Scientist: The target is a heavy-metal-associated domain-containing protein from Clostridia: MGQITLHIEGMTCEHCVNRVAEALNSIDGVSAKVNLHKKNATVSFDRPVEEETLCSAVEKAGYRVLSVSDIK

The starting nanobody, numbered sequentially along its chain, is: QVQLVESGGGSVQAGGSLRLSCAASGSTFSLGLMGWYRQAPGKQRELVAAIFSDGDIDYADFVKGRFTISRDNAKNTVYLQMNSLKPEDTAVYYCKANKLEYGEEVVVYNYWGQGTQVTVSS

Folding the sequences together gives this model.
Amino acid sequence: MGQITLHIEGMTCEHCVNRVAEALNSIDGVSAKVNLHKKNATVSFDRPVEEETLCSAVEKAGYRVLSVSDIK
Amino acid sequence: QVQLVESGGGSVQAGGSLRLSCAASGSTFSLGLMGWYRQAPGKQRELVAAIFSDGDIDYADFVKGRFTISRDNAKNTVYLQMNSLKPEDTAVYYCKANKLEYGEEVVVYNYWGQGTQVTVSS
């Protein structure tokens, strides 16, 4: 079980946040909280998930992941 | 709280069609993505199709145009029309919905249905 933060470019409105939240949470085993003002998503997972899978989901939703960081 | 009830599963011969339905009840005013997942014996659960709150749709590659997802927001119901069924589509199909709660952060809660068996015989 782990937790990471994605910093996401292009989240400027509620619709943007909804798309990112919906996309990340479509991945089995992933739970994500999304913050519009901080422009990030905090992702928790109960099984190993590749960072690339998380980033790809955000990119398919139309937004760009600028960075990824671990949260302890 | 959100409860999800699937229906429409069953047995068909290869090449046949089935339509799955999933109705959401409870606190449904902020539902986001709704979708269908499946799990065959001995395999991990996998996405079949999802429909976002804005109407955008994501299909798994194996669908290849055979399945169509739709939703009726007035009834809080999602459907999966499955055509050209193959034996490898045999699985328990689960409905999923996420509910968005707004605050300083958007928090998502995921809800799952009980599953409905789909069996495709050759």
């Amino acid at each position: 079980m782990g937790q990471i933060t994605l910093h996401i470019e292009g989240m400027t409105c509620e619709h943007c946040v909804n798309r990112v939240a919906e996309a990340l949470n479509s991945i089995d085993g992933v739970s994500a909280k999304v913050n519009l003002h901080k422009k990030n998503a905090t992702v928790s997972f109960d099984r190993p998930v590749e960072e690339e899978t998380l980033c790809s989901a955000v990119e398919k939703a139309g937004y760009r992941v600028l960075s990824v960081s671990d949260i302890k | 709280q959100v409860q999800l009830v699937e229906s429409g599963g069953g047995s068909v011969q290869a090449g046949g069609s089935l339509r799955l339905s999933c109705a959401a009840s409870g606190s449904t005013f902020s539902l986001g993505l709704m979708g269908w997942y499946r799990q065959a014996p001995g395999k991990q659960r996998e996405l079949v199709a999802a429909i976002f709150s804005d109407g955008d749709i994501d299909y798994a590659d194996f669908v290849k145009g055979r399945f169509t997802i739709s939703r009726d927001n007035a009834k809080n119901t999602v459907y999966l029309q499955m055509n050209s069924l193959k034996p490898e589509d045999t699985a328990v199909y689960y409905c999923k919905a996420n509910k968005l709660e707004y605050g300083e952060e958007v928090v998502v809660y995921n809800y799952w249905g009980q599953g409905t068996q789909v069996t495709v015989s050759s």

Colleague: All structures and effects on binding here are computed estimates, not measurements.

Scientist: Can I order the nanobody edit F52P without worrying about losing binding?

Colleague: No, binding likely drops. F52 in CDR2 lies against E22 and A23 on a target helix. The proline variant has no reliable pose, but I suspect it loses that broad aromatic contact and constrains the loop's backbone.

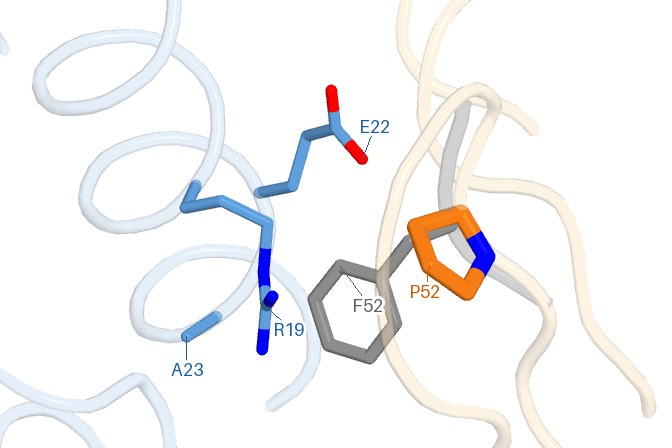
F52P overlaid on the earlier pose, with the old side chain gray, the new one orange, and target R19, E22 and A23 blue. Only one of the repeated predictions is pictured each time, with dashes for its possible hydrogen bonds; some don't hold up in repeat predictions, and the text doesn't count them.

Scientist: What does E104L do to the strength of the complex?

Colleague: Nothing notable, by prediction. Glutamate and leucine alike only graze target N35 from this CDR3 position, so there seems little to gain or lose. A salt bridge appears elsewhere, between binder D58 and target K60, without a net benefit. E104 stays.

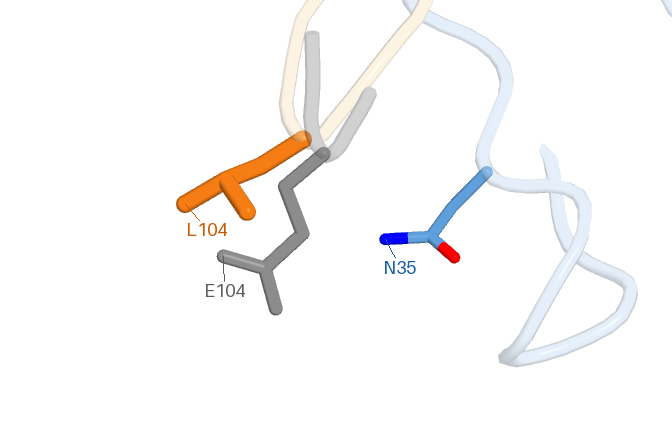
E104L beside target N35.

Scientist: With E105R, would the binder hold the target more firmly?

Colleague: No, less firmly, the prediction says. E105 in CDR3 rests on K33 and N35 of a target strand. The variant can't be placed with confidence, though putting a positive charge beside that lysine is a plausible cause.

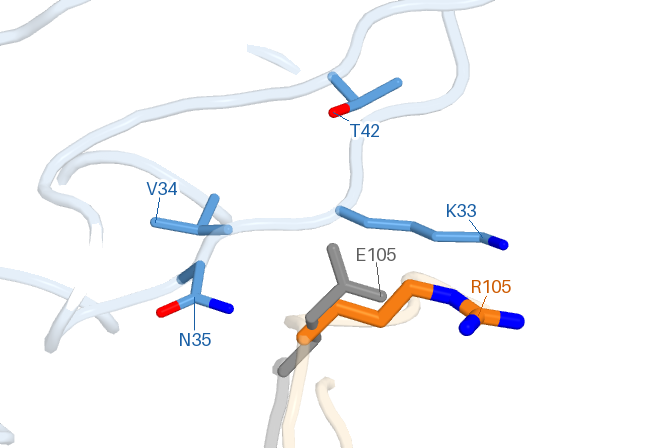
E105R overlaid on the earlier pose, near target K33, V34, N35 and T42.

Scientist: I only have budget for variants that improve binding. Does N110F qualify?

Colleague: It doesn't; predicted binding goes down. N110 in CDR3 just brushes target N25 and V30. No dependable pose emerges with phenylalanine, so I can only suggest that a bulky nonpolar ring suits this spot poorly.

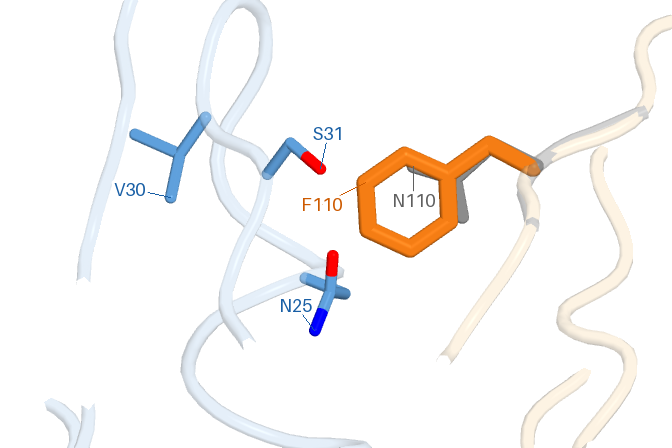
N110F overlaid on the earlier pose, near target N25, V30 and S31.

Scientist: Does E104D gain or lose affinity relative to the working design?

Colleague: Neither, as modelled. The shorter acid skims target N35 as glutamate did, and binder D58 again pairs with target K60. This side chain appears to matter little, and the starting sequence remains the working design.

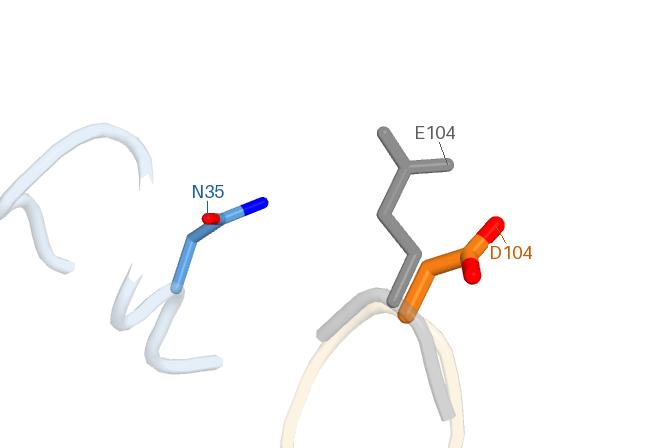
E104D beside target N35.

Scientist: Is N110L safe to order?

Colleague: No, binding is expected to fall. Asparagine's light touch on target N25 and V30 gives way to an uncertain pose. Leucine is close to asparagine in size, which suggests that losing the polar group matters here, beyond any problem with bulk.

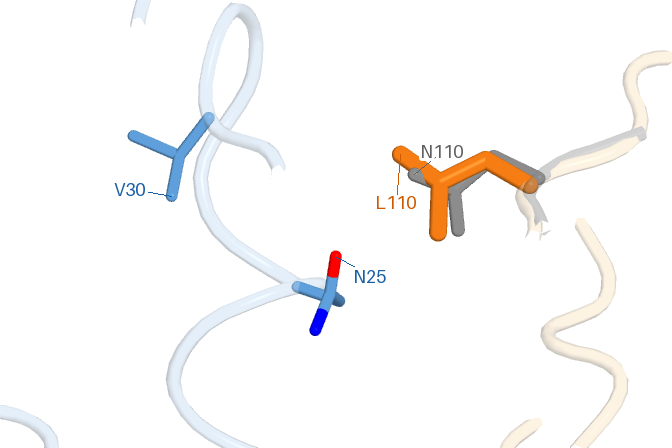
N110L overlaid on the earlier pose, near target N25 and V30.

Scientist: How does D56E affect the strength of the complex?

Colleague: The prediction shows no notable change. D56 in CDR2 lies against target R19 and forms a salt bridge with it. Glutamate keeps the charge, but its pose is too uncertain to say that the bridge survives. D56 stays.

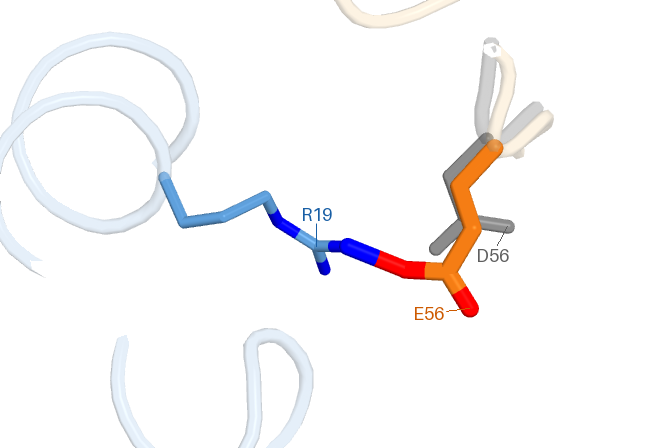
D56E beside target R19.

Scientist: Would L100K give a firmer hold?

Colleague: No, a looser one is predicted. L100 in CDR3 leans on N18 of the target helix. Lysine yields no trustworthy pose; perhaps a flexible, charged chain covers that surface less well than a compact nonpolar one.

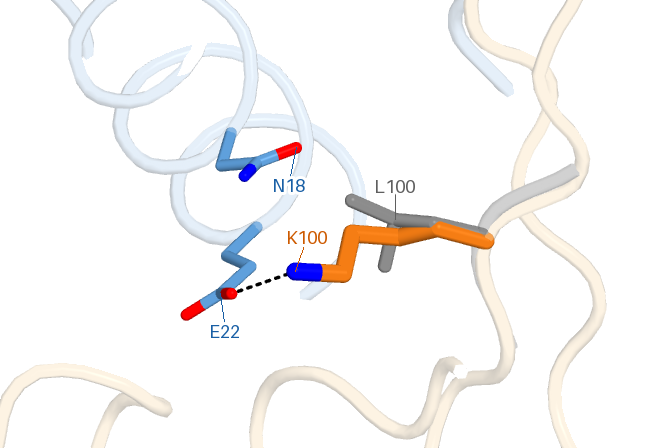
L100K near target N18 and E22.

Scientist: Does E105W earn a place in my budget?

Colleague: It does; computed binding goes up. Glutamate touched target K33 and N35, while tryptophan also reaches V34 and K38. Its broad ring can lie against the hydrocarbon stems of lysines, which may explain the gain. The backbone of binder E104 also picks up a hydrogen bond to target N35, while binder V107 loses contact with target K33. E105W enters the working design.

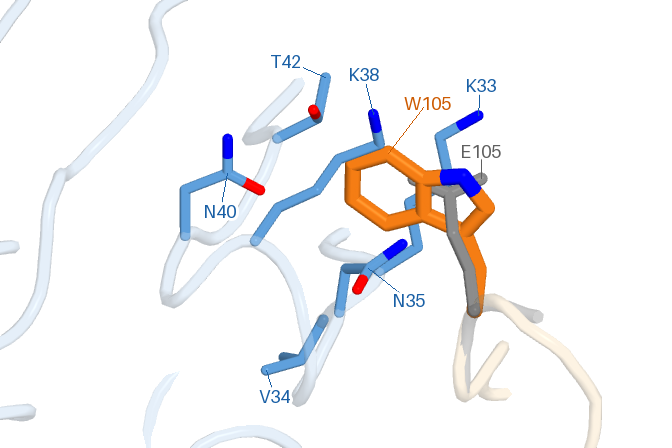
E105W among target K33, V34, N35, K38, N40 and T42.

Scientist: Does G32E gain or lose affinity?

Colleague: It loses a great deal of predicted affinity. G32 in CDR1 sits at the edge of contact with target E22. The variant has no convincing pose, but adding a side chain could crowd the site, and this one brings a negative charge toward another.

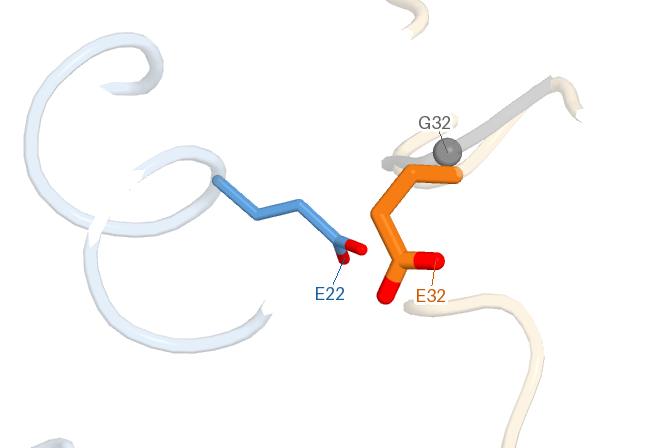
G32E overlaid on the earlier pose, near target E22.

Scientist: Can I order F52Y without risking binding?

Colleague: Yes, binding should hold steady. Tyrosine keeps the ring against target E22 and A23 and extends to R19. With the proline result, that suggests the ring is the useful part and the hydroxyl adds little. F52 stays.

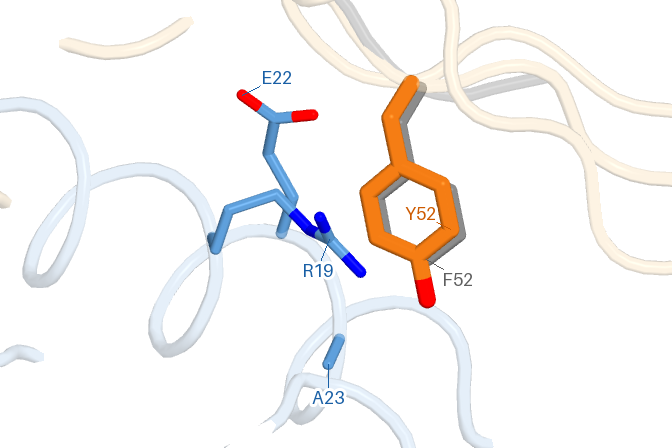
F52Y against target R19, E22 and A23.

Scientist: What does N110D do to the complex?

Colleague: It weakens it, in the prediction. Asparagine lightly touched target N25 and V30, and aspartate only skims N25. That small change explains little. Possibly the charge is unwelcome, or the loss of the amide's hydrogen-bond donor matters.

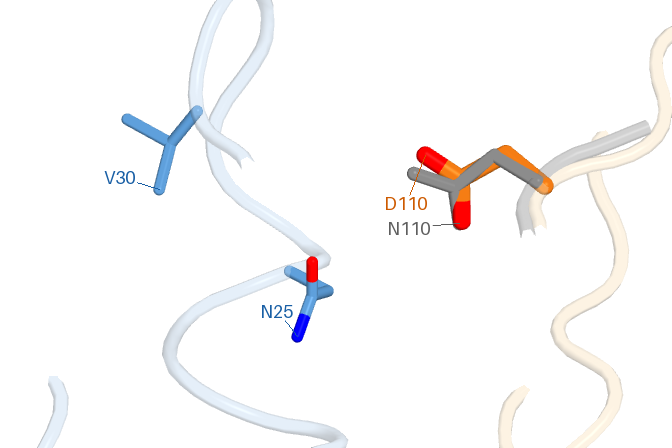
N110D near target N25 and V30.

Scientist: Would the binder grip more firmly with L33P?

Colleague: No, it is expected to grip far less firmly. L33 in CDR1 rests on target E22, and the proline variant has no reliable placement. Proline removes the backbone NH and restricts the chain's angles, so it may distort this part of the binder.

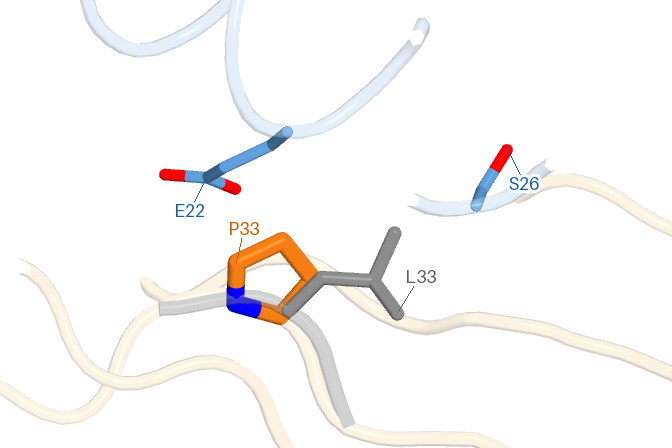
L33P overlaid on the earlier pose, near target E22 and S26.

Scientist: Does W105S qualify as an improvement?

Colleague: It doesn't; modelled binding declines. Tryptophan spans target K33, V34, N35 and K38, and serine is too small to cover that stretch. Its pose is uncertain, but the result fits the idea that this position rewards broad contact. W105 stays.

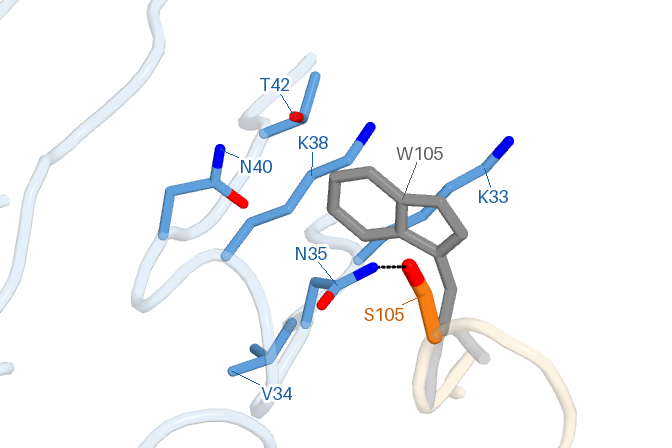
W105S near target K33, V34, N35, K38, N40 and T42.

Scientist: Is L33F a gain or a loss in affinity?

Colleague: Neither is predicted. Phenylalanine keeps leucine's contact with target E22, reaches S26, and adds a backbone hydrogen bond with E22. There seems to be room for a ring, but the added contacts bring no clear advantage, so L33 stays.

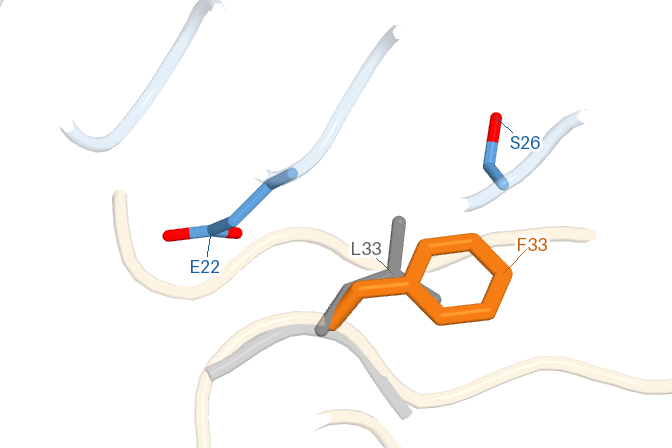
L33F against target E22 and S26.

Scientist: Could I order L33I without losing binding?

Colleague: No, binding likely drops sharply. Leucine lay against target E22, whereas isoleucine gives no dependable pose. It branches right next to the backbone, unlike leucine and phenylalanine, so local shape may matter more than hydrophobicity.

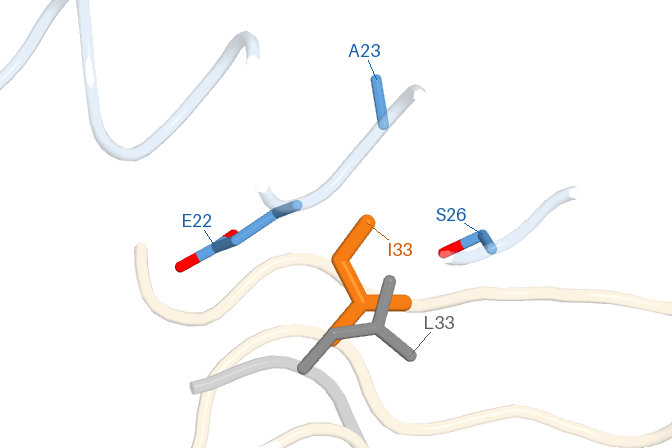
L33I near target E22, A23 and S26.

Scientist: What does N98L do to the strength of the complex?

Colleague: It strengthens it, as computed. N98 in CDR3 hardly reached target E22 and N25, and leucine settles against both. Even polar residues offer carbon surfaces, and leucine probably fills a loose spot over them. Binder V108 loses its contact with target A21, but N98L joins W105 in the working design.

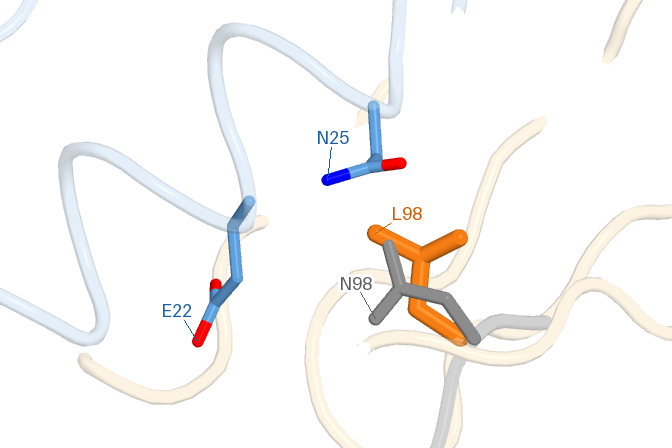
N98L against target E22 and N25.

Scientist: Would N110Q make the binder hold on more firmly?

Colleague: Yes, more firmly, by prediction. Asparagine now only grazes target N25, whereas glutamine hydrogen-bonds to N25 and to the backbone of target V30. An extra methylene seems to bring the amide within reach of both. Phenylalanine, leucine and aspartate all lack that amide, though they were tried before N98L. Binder D54 loses some packing against target R19, and N110Q is carried forward.

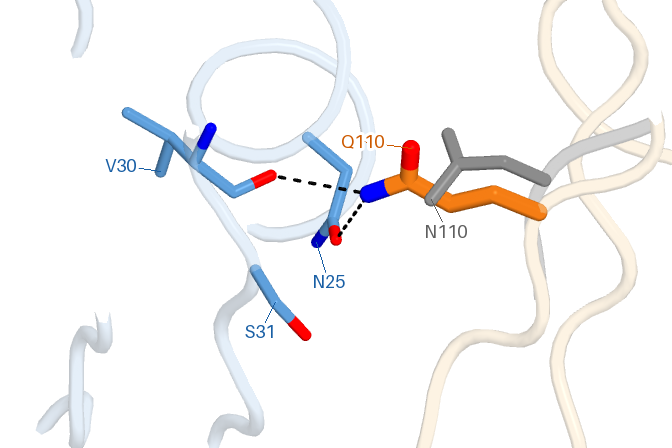
N110Q near target N25, V30 and S31.

Scientist: On this updated working design, does L33I merit my budget?

Colleague: It doesn't; predicted binding falls steeply again. Isoleucine touches target E22 as leucine did and adds a backbone hydrogen bond with it, while binder S53 loses its own backbone bond to E22. That exchange hints at a local shift but hardly explains so large a drop. L33 stays.

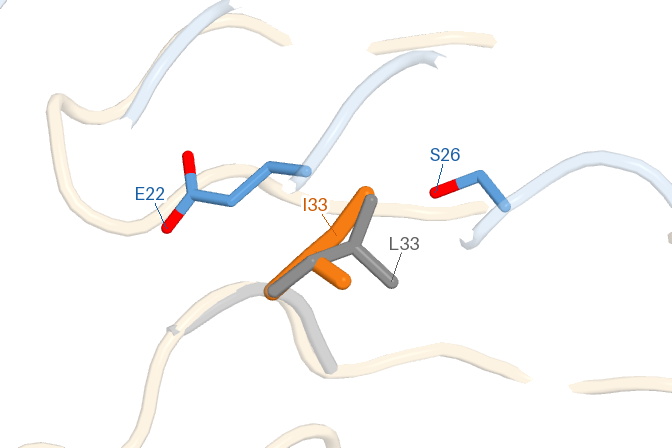
L33I near target E22 and S26.

Scientist: Which design comes out best overall?

Colleague: The one combining N98L, E105W and N110Q: QVQLVESGGGSVQAGGSLRLSCAASGSTFSLGLMGWYRQAPGKQRELVAAIFSDGDIDYADFVKGRFTISRDNAKNTVYLQMNSLKPEDTAVYYCKALKLEYGEWVVVYQYWGQGTQVTVSS

It is predicted to bind far better than the start, with moderate confidence in its interface.

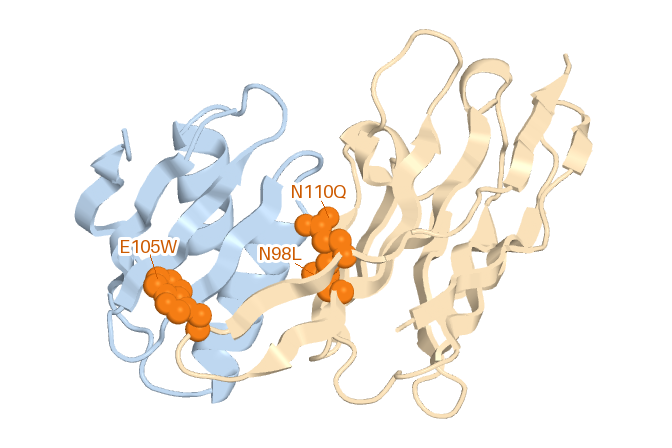
The final complex, with the target pale blue, the binder pale orange and the side chains that differ from the start as orange spheres.

Scientist: So what does this target want from a binder?

Colleague: The predictions favor covering its helix from E14 to S26 and the neighboring strand. On the helix, that means an aromatic ring at binder position 52 over target E22 and A23, leucine or phenylalanine at 33 against E22, and leucines at 98 and 100 over E22, N25 and N18. On the strand, they favor tryptophan at 105 across target K33 to N35. At 110, they favor glutamine, a neutral amide long enough to link target N25 and V30.

Other modelled contacts are less well tested. Binder D54 and D56 form salt bridges with target R19, binder D58 with target K60, and framework R45 with target D28. Binder Y37, S53, K96 and Y102 hydrogen-bond to the helix, and binder V106 pairs backbones with target V34.

The predictions argue against proline at binder positions 33 and 52, isoleucine at 33, glutamate in place of G32, lysine at 100, arginine or serine at 105, and nonpolar or acidic side chains at 110. Position 104, which engages the target through its backbone, appears tolerant of change.